# Editing a nanobody against an L-PSP/chorismate mutase-like protein

The starting design is a 112-residue nanobody that sits across helices and loops of its target, an endoribonuclease L-PSP/chorismate mutase-like domain-containing protein. Every structure and binding outcome here comes from computation, not measurement.

Target: MNKFNLPDPVPANGNYTPYHIDGNLIYISGQLPIRDGKLVTTAGDNSFVEIAQLQMEIVTLNILSHVMSAVDGDKNRIKSCVKLTAYLVPPEGFFEHALISNIGSDMINDFLKPPQNHTRTTIGIKSLPLGSLVEADAIFKITE

Starting nanobody: EVQLVESGGGLVQAGGSLRLSCVASGIDSDTQYMAWYRQPPGNERDWVATIGISFISYADSVKGRFTVSRDNAKNTLYLQMNSLEPEDTATYYCWDFFRQIWGQGTLVTVSS

A model of the two together, with the target as the first chain:
Amino acid sequence: MNKFNLPDPVPANGNYTPYHIDGNLIYISGQLPIRDGKLVTTAGDNSFVEIAQLQMEIVTLNILSHVMSAVDGDKNRIKSCVKLTAYLVPPEGFFEHALISNIGSDMINDFLKPPQNHTRTTIGIKSLPLGSLVEADAIFKITE
Amino acid sequence: EVQLVESGGGLVQAGGSLRLSCVASGIDSDTQYMAWYRQPPGNERDWVATIGISFISYADSVKGRFTVSRDNAKNTLYLQMNSLEPEDTATYYCWDFFRQIWGQGTLVTVSS
Repeated sequence: MNKFNLPDPVPANGNYTPYHIDGNLIYISGQLPIRDGKLVTTAGDNSFVEIAQLQMEIVTLNILSHVMSAVDGDKNRIKSCVKLTAYLVPPEGFFEHALISNIGSDMINDFLKPPQNHTRTTIGIKSLPLGSLVEADAIFKITE
Repeated sequence: EVQLVESGGGLVQAGGSLRLSCVASGIDSDTQYMAWYRQPPGNERDWVATIGISFISYADSVKGRFTVSRDNAKNTLYLQMNSLEPEDTATYYCWDFFRQIWGQGTLVTVSS
């Protein structure tokens, strides 16, 4: 039993698909921290970490919703996460990128309850759409 | 429509405790991302705590003294405030991240 409710899958915003299945791999397009068509953010003057932790969680929910859609709701078909890539827009002098991406890794591991190993890249970038501070994509392995 | 209503504020002595509630009225029982903010007299709103699905975070000024929790069956967010200090005096608001709405606020006054 997963401990979180997955949102409806967020549709692609452009000329591409939210996921693509090739053999036993699902490639998930970059997800933004969007719910109901709106960027999820804090109401006030929060630090980067406070905003990015929230946004990383929302992004991960959006990734997992697409994975579930790709397997037609059959969670047993999902074998593992192969790769998580996180893109952050940190302030100057911030170098604790793993603090943010660990949230995504922990959620994925909790969702896929046999112990999981996935590879990961977390990088800082100049900007993301809508002024988002976090985006992520992922690759999952499934049964056919 | 969804509305947020805070309650439980009042006057308390320094070192005391209070428990605030934020009730979400309306249809949506799945509000999963909520926060507490506070506005000290004559100042701007400051972030206090956020509760999500897999994490809870606190402002440094309240960490170890305040605990946020949620009862989804009652659509209620709680803030347990212990070891209160005069600097905690403020109007406390809850915030719904998805709907981007505020409650009306509840006043907490901590006397020395």

Numbering is sequential along each chain, with no antibody scheme. The binder's Y33 (CDR1) and I53, S54 and F55 (CDR2) gather around the target helix bearing L54, E57 and I58. In CDR3, F97 and F98 reach the target loop around V40, while framework residues Y37 and W102 rest against target A43.

## Candidate 1: Y33H and S54Y

Y33 lies against target L54, E57, I58 and L61, and both it and S54 hydrogen-bond to E57. With the edits, predicted affinity increases greatly, making this the current lead.

H33 keeps the bond to target E57, while Y54 reaches target K3, F4, D106 and M107 and hydrogen-bonds to D110. Binder Q32 also engages target F4 and N5. The broader interface may help, though neither edit can be credited alone.

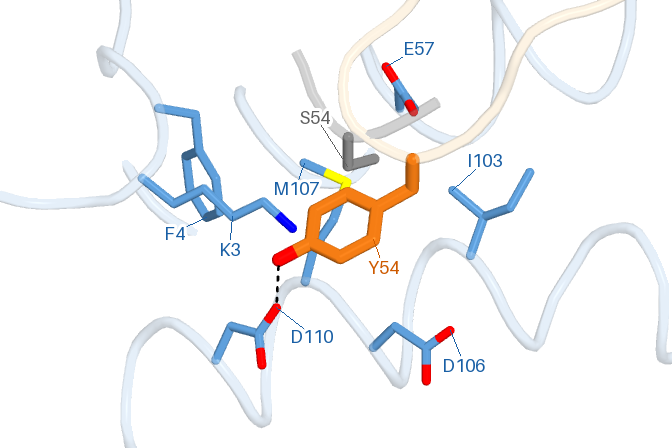
S54Y near target F4, M107 and D110, with the old side chain gray, the new one orange and target residues blue. These views use one predicted model apiece and draw its polar contacts as dashes; some don't hold up in repeat predictions, and the text doesn't count them.

## Candidate 2: G52D and F98L

G52 grazes target E57, and F98 rests on target R35, V40 and I58. Computed binding goes down sharply, and the edits are dropped.

No reliable pose emerges, so contacts offer no explanation. Aspartate might crowd and repel the acidic E57.

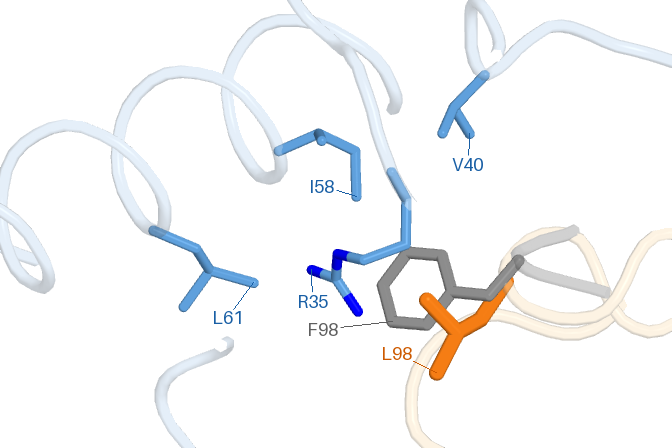
F98L near target R35, V40 and I58, with the variant laid onto the earlier pose.

## Candidate 3: Q32T and G52K

Q32 touches target F4 and bonds to the backbone of N5, while G52 lies near target E57. Predicted affinity is far lower, so the current lead stands.

T32 has no lasting contact. K52 presses on target L54 and E57, which binder F55 no longer touches, suggesting that a side chain here displaces its neighbors.

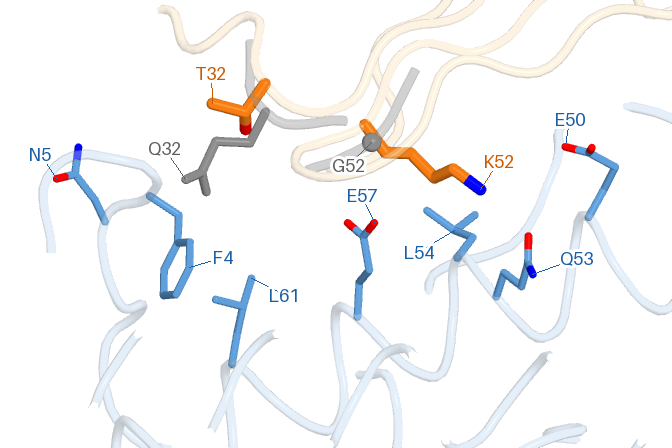
G52K and Q32T with target F4, N5, L54 and E57.

## Candidate 4: Y54V and F98L

Y54 spans target F4, M107 and D110, and F98 covers target R35, V40 and I58. The pair is predicted to stabilize the complex and is carried forward.

V54 gives up the bond to target D110 but settles against I103, D106 and M107. L98 keeps its predecessor's partners. A compact nonpolar side chain may suit the target's I103 and M107, although either edit could be responsible.

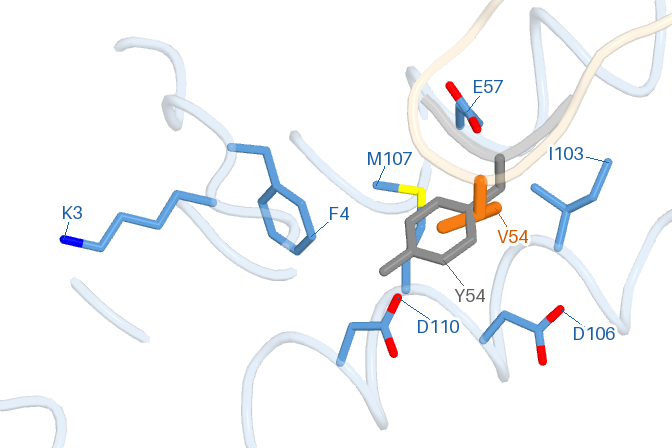
Y54V beside target I103, D106, M107 and D110.

## Candidate 5: F55L and F97L

F55 contacts target Q53, L54, E57 and I103, and F97 meets target T41, T42 and L54. Computed binding is about the same, and the current lead stays.

Both leucines still touch target L54, but contact with I103 and the threonines is lost at these positions. A backbone hydrogen bond from L55 to target E57 may compensate.

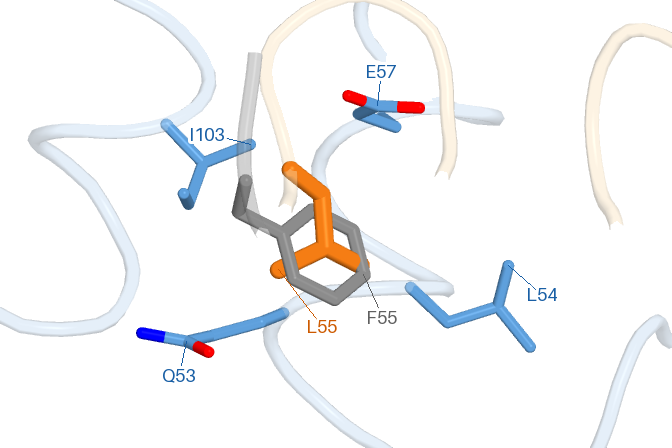
F55L with target Q53, L54, E57 and I103.

## Candidate 6: G52D and I53Y

G52 skims target E57, while I53 bonds to it through the backbone and also touches target F4 and L61. Predicted affinity decreases steeply, and neither edit is kept.

The pose is too uncertain to interpret. Crowding at position 52 is again plausible, and the tyrosine could add to it.

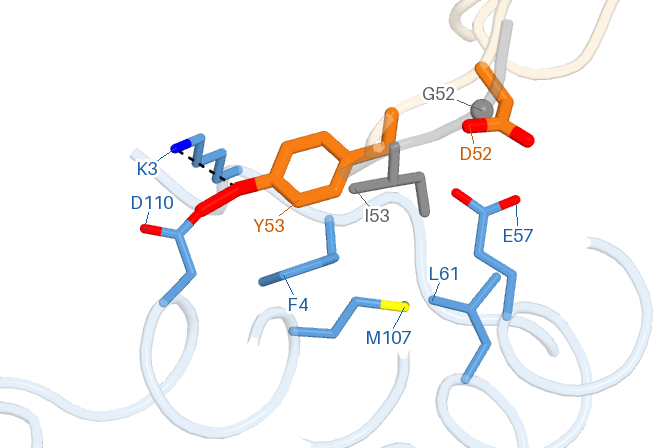
I53Y and G52D near target F4, E57 and L61.

## Candidate 7: Q32E and H33Y

Q32 bonds to the backbone of target N5, and H33 to target E57. These edits are predicted to destabilize the complex severely and are discarded.

E32 only brushes target R35, and Y33 lies on the helix without bonding to E57. Losing the N5 anchor, fitting a larger ring, or both could account for the result.

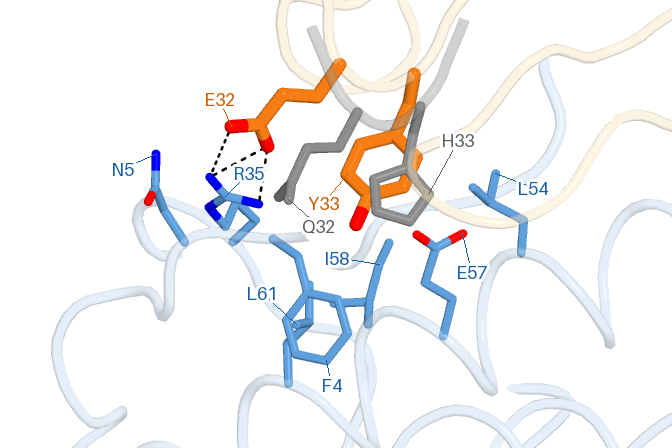
H33Y and Q32E with target N5, R35, L54 and E57.

## Candidate 8: F97Y and Q100R

F97 sits on target T41, T42 and L54, while Q100 scarcely reaches target L39. Computed binding goes up, and this becomes the current lead.

Y97 retains those contacts. R100 lies along target K38 and hydrogen-bonds to the backbone of L39. Arginine's reach may secure this loop, though its contribution cannot be separated from the tyrosine's.

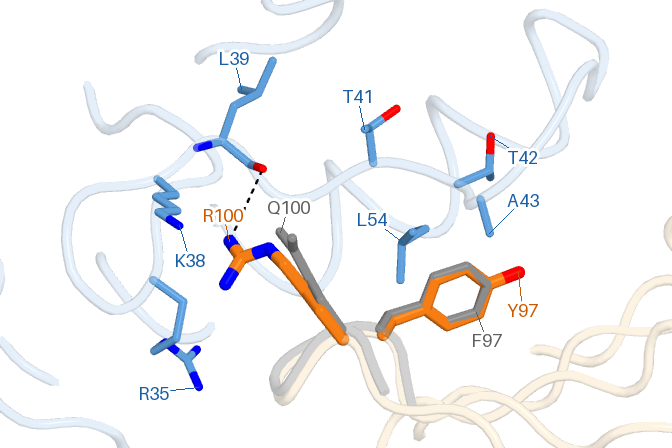
F97Y and Q100R beside target K38, L39, T41 and T42.

## Candidate 9: V54Y and R100E

V54 touches target I103, D106 and M107, and R100 holds target K38 and L39. Predicted affinity is much lower, leaving the current lead in place.

Y54 regains target D110 but loses I103, and binder I53 leaves target L61. E100 forms a salt bridge with target K38 but lacks the L39 bond. The new polar contacts apparently do not repay these losses.

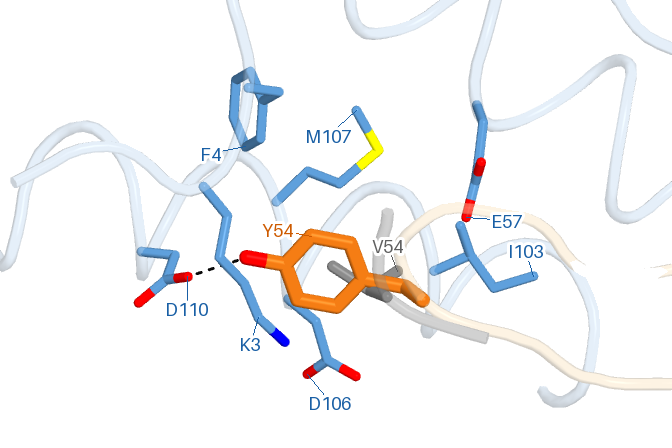
V54Y among target F4, I103, M107 and D110.

## Candidate 10: S29A and V54Y

S29 has no consistent partner, while V54 occupies the patch around target I103. Predicted affinity decreases, and the pair is set aside.

A29 also stays clear of the target, making tyrosine the likelier cause. Y54 again misses target I103, and binder I53 again loses target L61, suggesting that valine fits better.

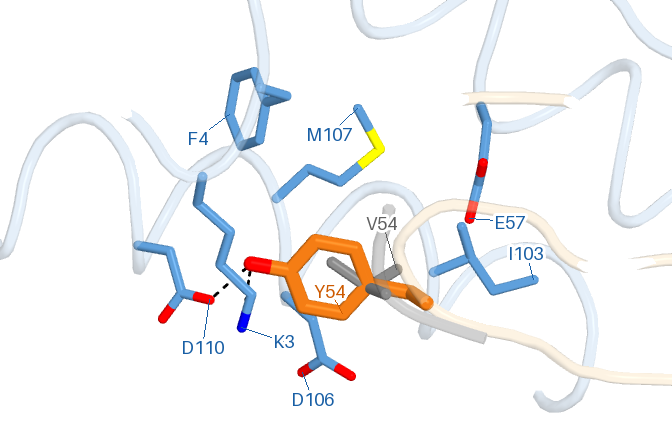
V54Y with target E57, I103, M107 and D110.

## Candidate 11: D30R and S57T

D30 hydrogen-bonds to target N5, and binder S57 lightly touches target Q53. Computed binding goes down a long way, so neither edit survives.

The pose shifts, with R30 forming a salt bridge to target E50 and T57 grazing target F4. Binder Q32 loses its packing against target F4 and N5. The new charge pair may draw CDR1 out of place.

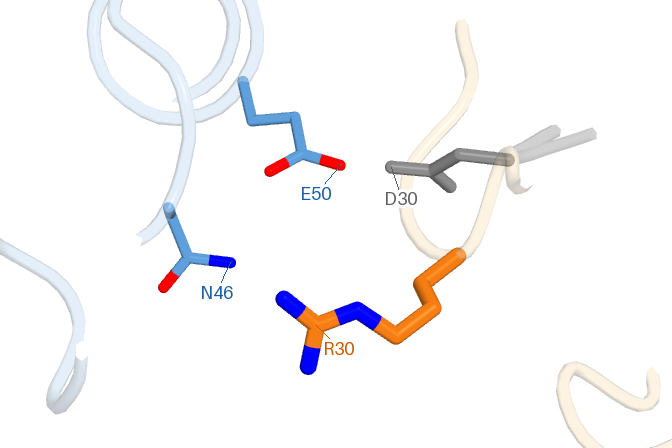
D30R near target N46 and E50, with the old binder laid onto the new pose.

## Candidate 12: H33L and S57H

H33 contacts target L54 and I58 and bonds to E57, while binder S57 just reaches target Q53. Predicted affinity is essentially unchanged, and the current lead is retained.

L33 keeps only the nonpolar contacts. H57 meets target E50 and hydrogen-bonds to Q53. Either the bond from H33 is dispensable or the new contacts offset its loss.

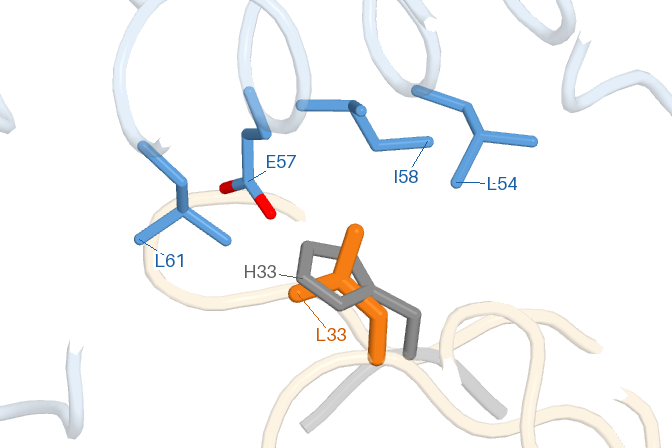
H33L against target L54, E57, I58 and L61.

## Candidate 13: Q32L and V54I

Q32 engages target F4 and N5, and V54 meets target I103, D106 and M107. The combination is predicted to destabilize the complex and is not kept.

I54 has the same partners as valine. L32 touches only target F4, and binder D30 also loses its bond to target N5, so releasing N5 is a plausible cause.

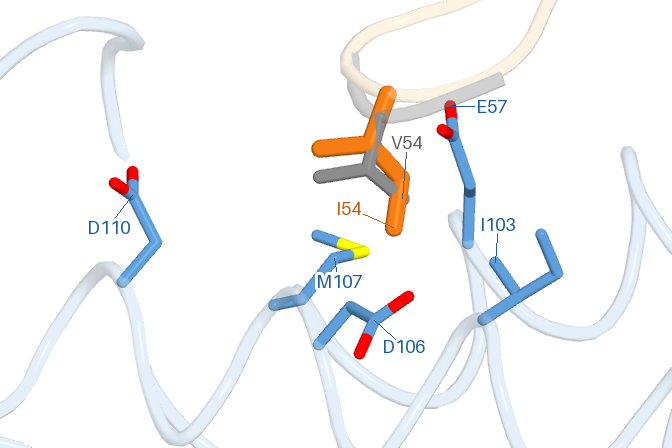
V54I beside target I103, D106 and M107.

## Candidate 14: Q32L and G52Y

Q32 holds target F4 and N5, and G52 sits at the edge of target E57. Predicted affinity decreases sharply, and the current lead remains.

The nanobody adopts another pose, with Y52 on target E57 and M107 and bonded to D110, and L32 skimming target Q53. The earlier arrangement probably has no room for the ring.

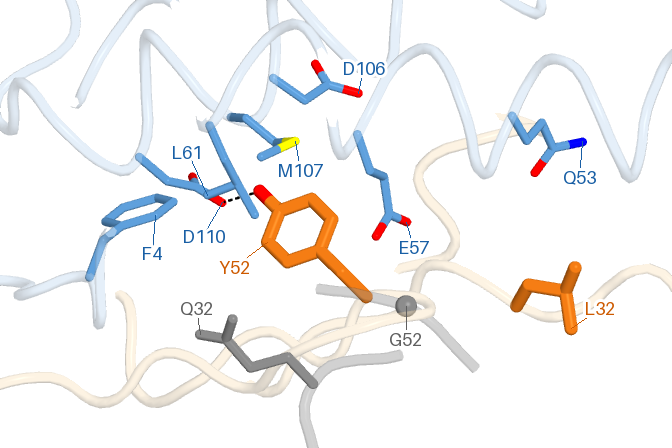
G52Y and Q32L with target Q53, E57, M107 and D110.

## Candidate 15: G52F and L98F

G52 makes marginal contact with target E57, and L98 rests on target V40. Computed binding goes down heavily, and both edits are rejected.

The pose again differs, placing F52 on target E57, D106 and M107, and F98 on target L99. Acidic, basic and aromatic replacements for G52 have all accompanied large losses, which points to limited space.

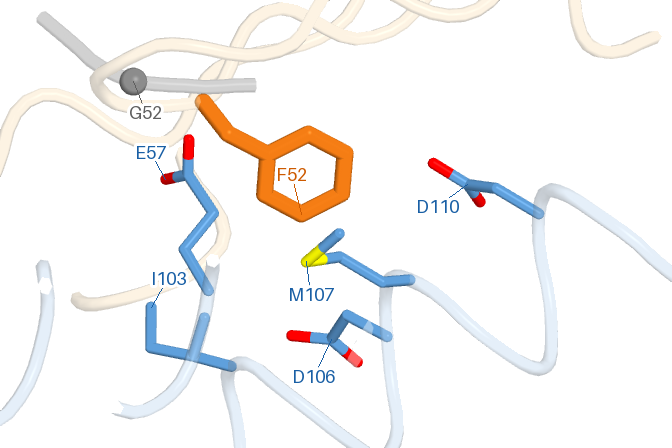
G52F near target E57, D106 and M107.

## Candidate 16: H33F and L98F

H33 bonds to target E57 amid the helix's nonpolar residues, and L98 contacts target V40. Predicted affinity is far lower, so the edits are dropped.

F33 adds target L61 but cannot hydrogen-bond to E57, and F98 adds target R35 and I58. The wider contact does not explain the loss, though the larger rings may fit awkwardly.

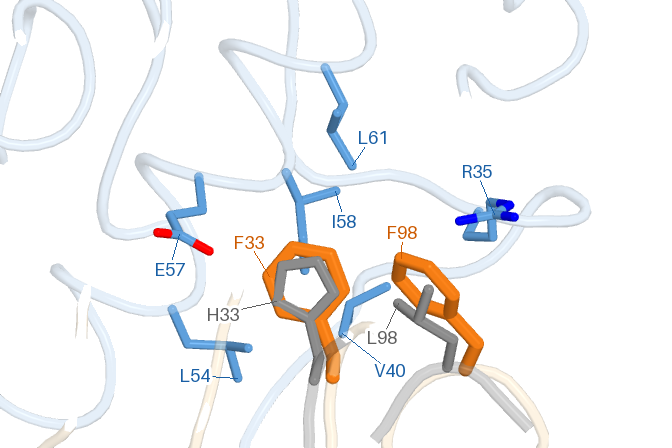
H33F and L98F with target R35, V40, E57 and L61.

## The resulting design

Candidate 8 is the best overall, with far higher predicted affinity than the start. It carries Y33H, S54V, F97Y, F98L and Q100R, and its modelled interface is confident.

Final nanobody: EVQLVESGGGLVQAGGSLRLSCVASGIDSDTQHMAWYRQPPGNERDWVATIGIVFISYADSVKGRFTVSRDNAKNTLYLQMNSLEPEDTATYYCWDYLRRIWGQGTLVTVSS

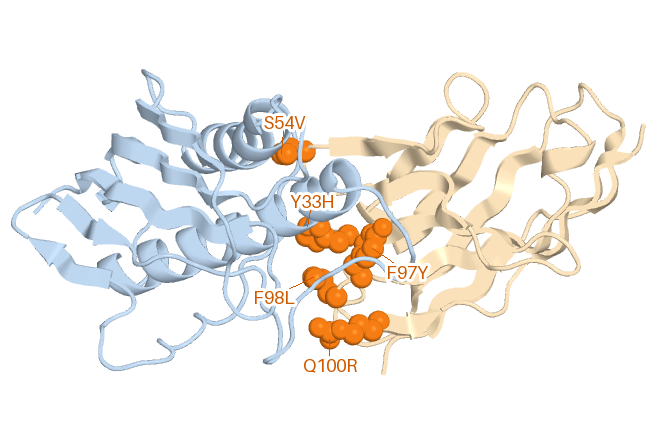
The whole final complex, with the target pale blue, the binder pale orange and side chains that differ from the start as orange spheres.

## What this target wants from a binder

Along the target helix around E57, the predictions favor a medium-sized residue such as histidine at binder position 33, glycine at 52, and nonpolar side chains at 53 and 55, with the CDR2 backbone bonding to E57. Valine at binder position 54 suits the target's I103 and M107.

At the edges, they favor polar D30 and Q32 holding target N5, and Y97, L98 and R100 lining the target loop from K38 to T42. Binder Y37, W47, W95 and W102, never edited, cover target A43, N46 and E50.

Because edits came in pairs, single-residue preferences remain inferences. The predictions argue against any side chain at binder position 52, large aromatic rings at 33, tyrosine in place of V54, and edits that release target N5.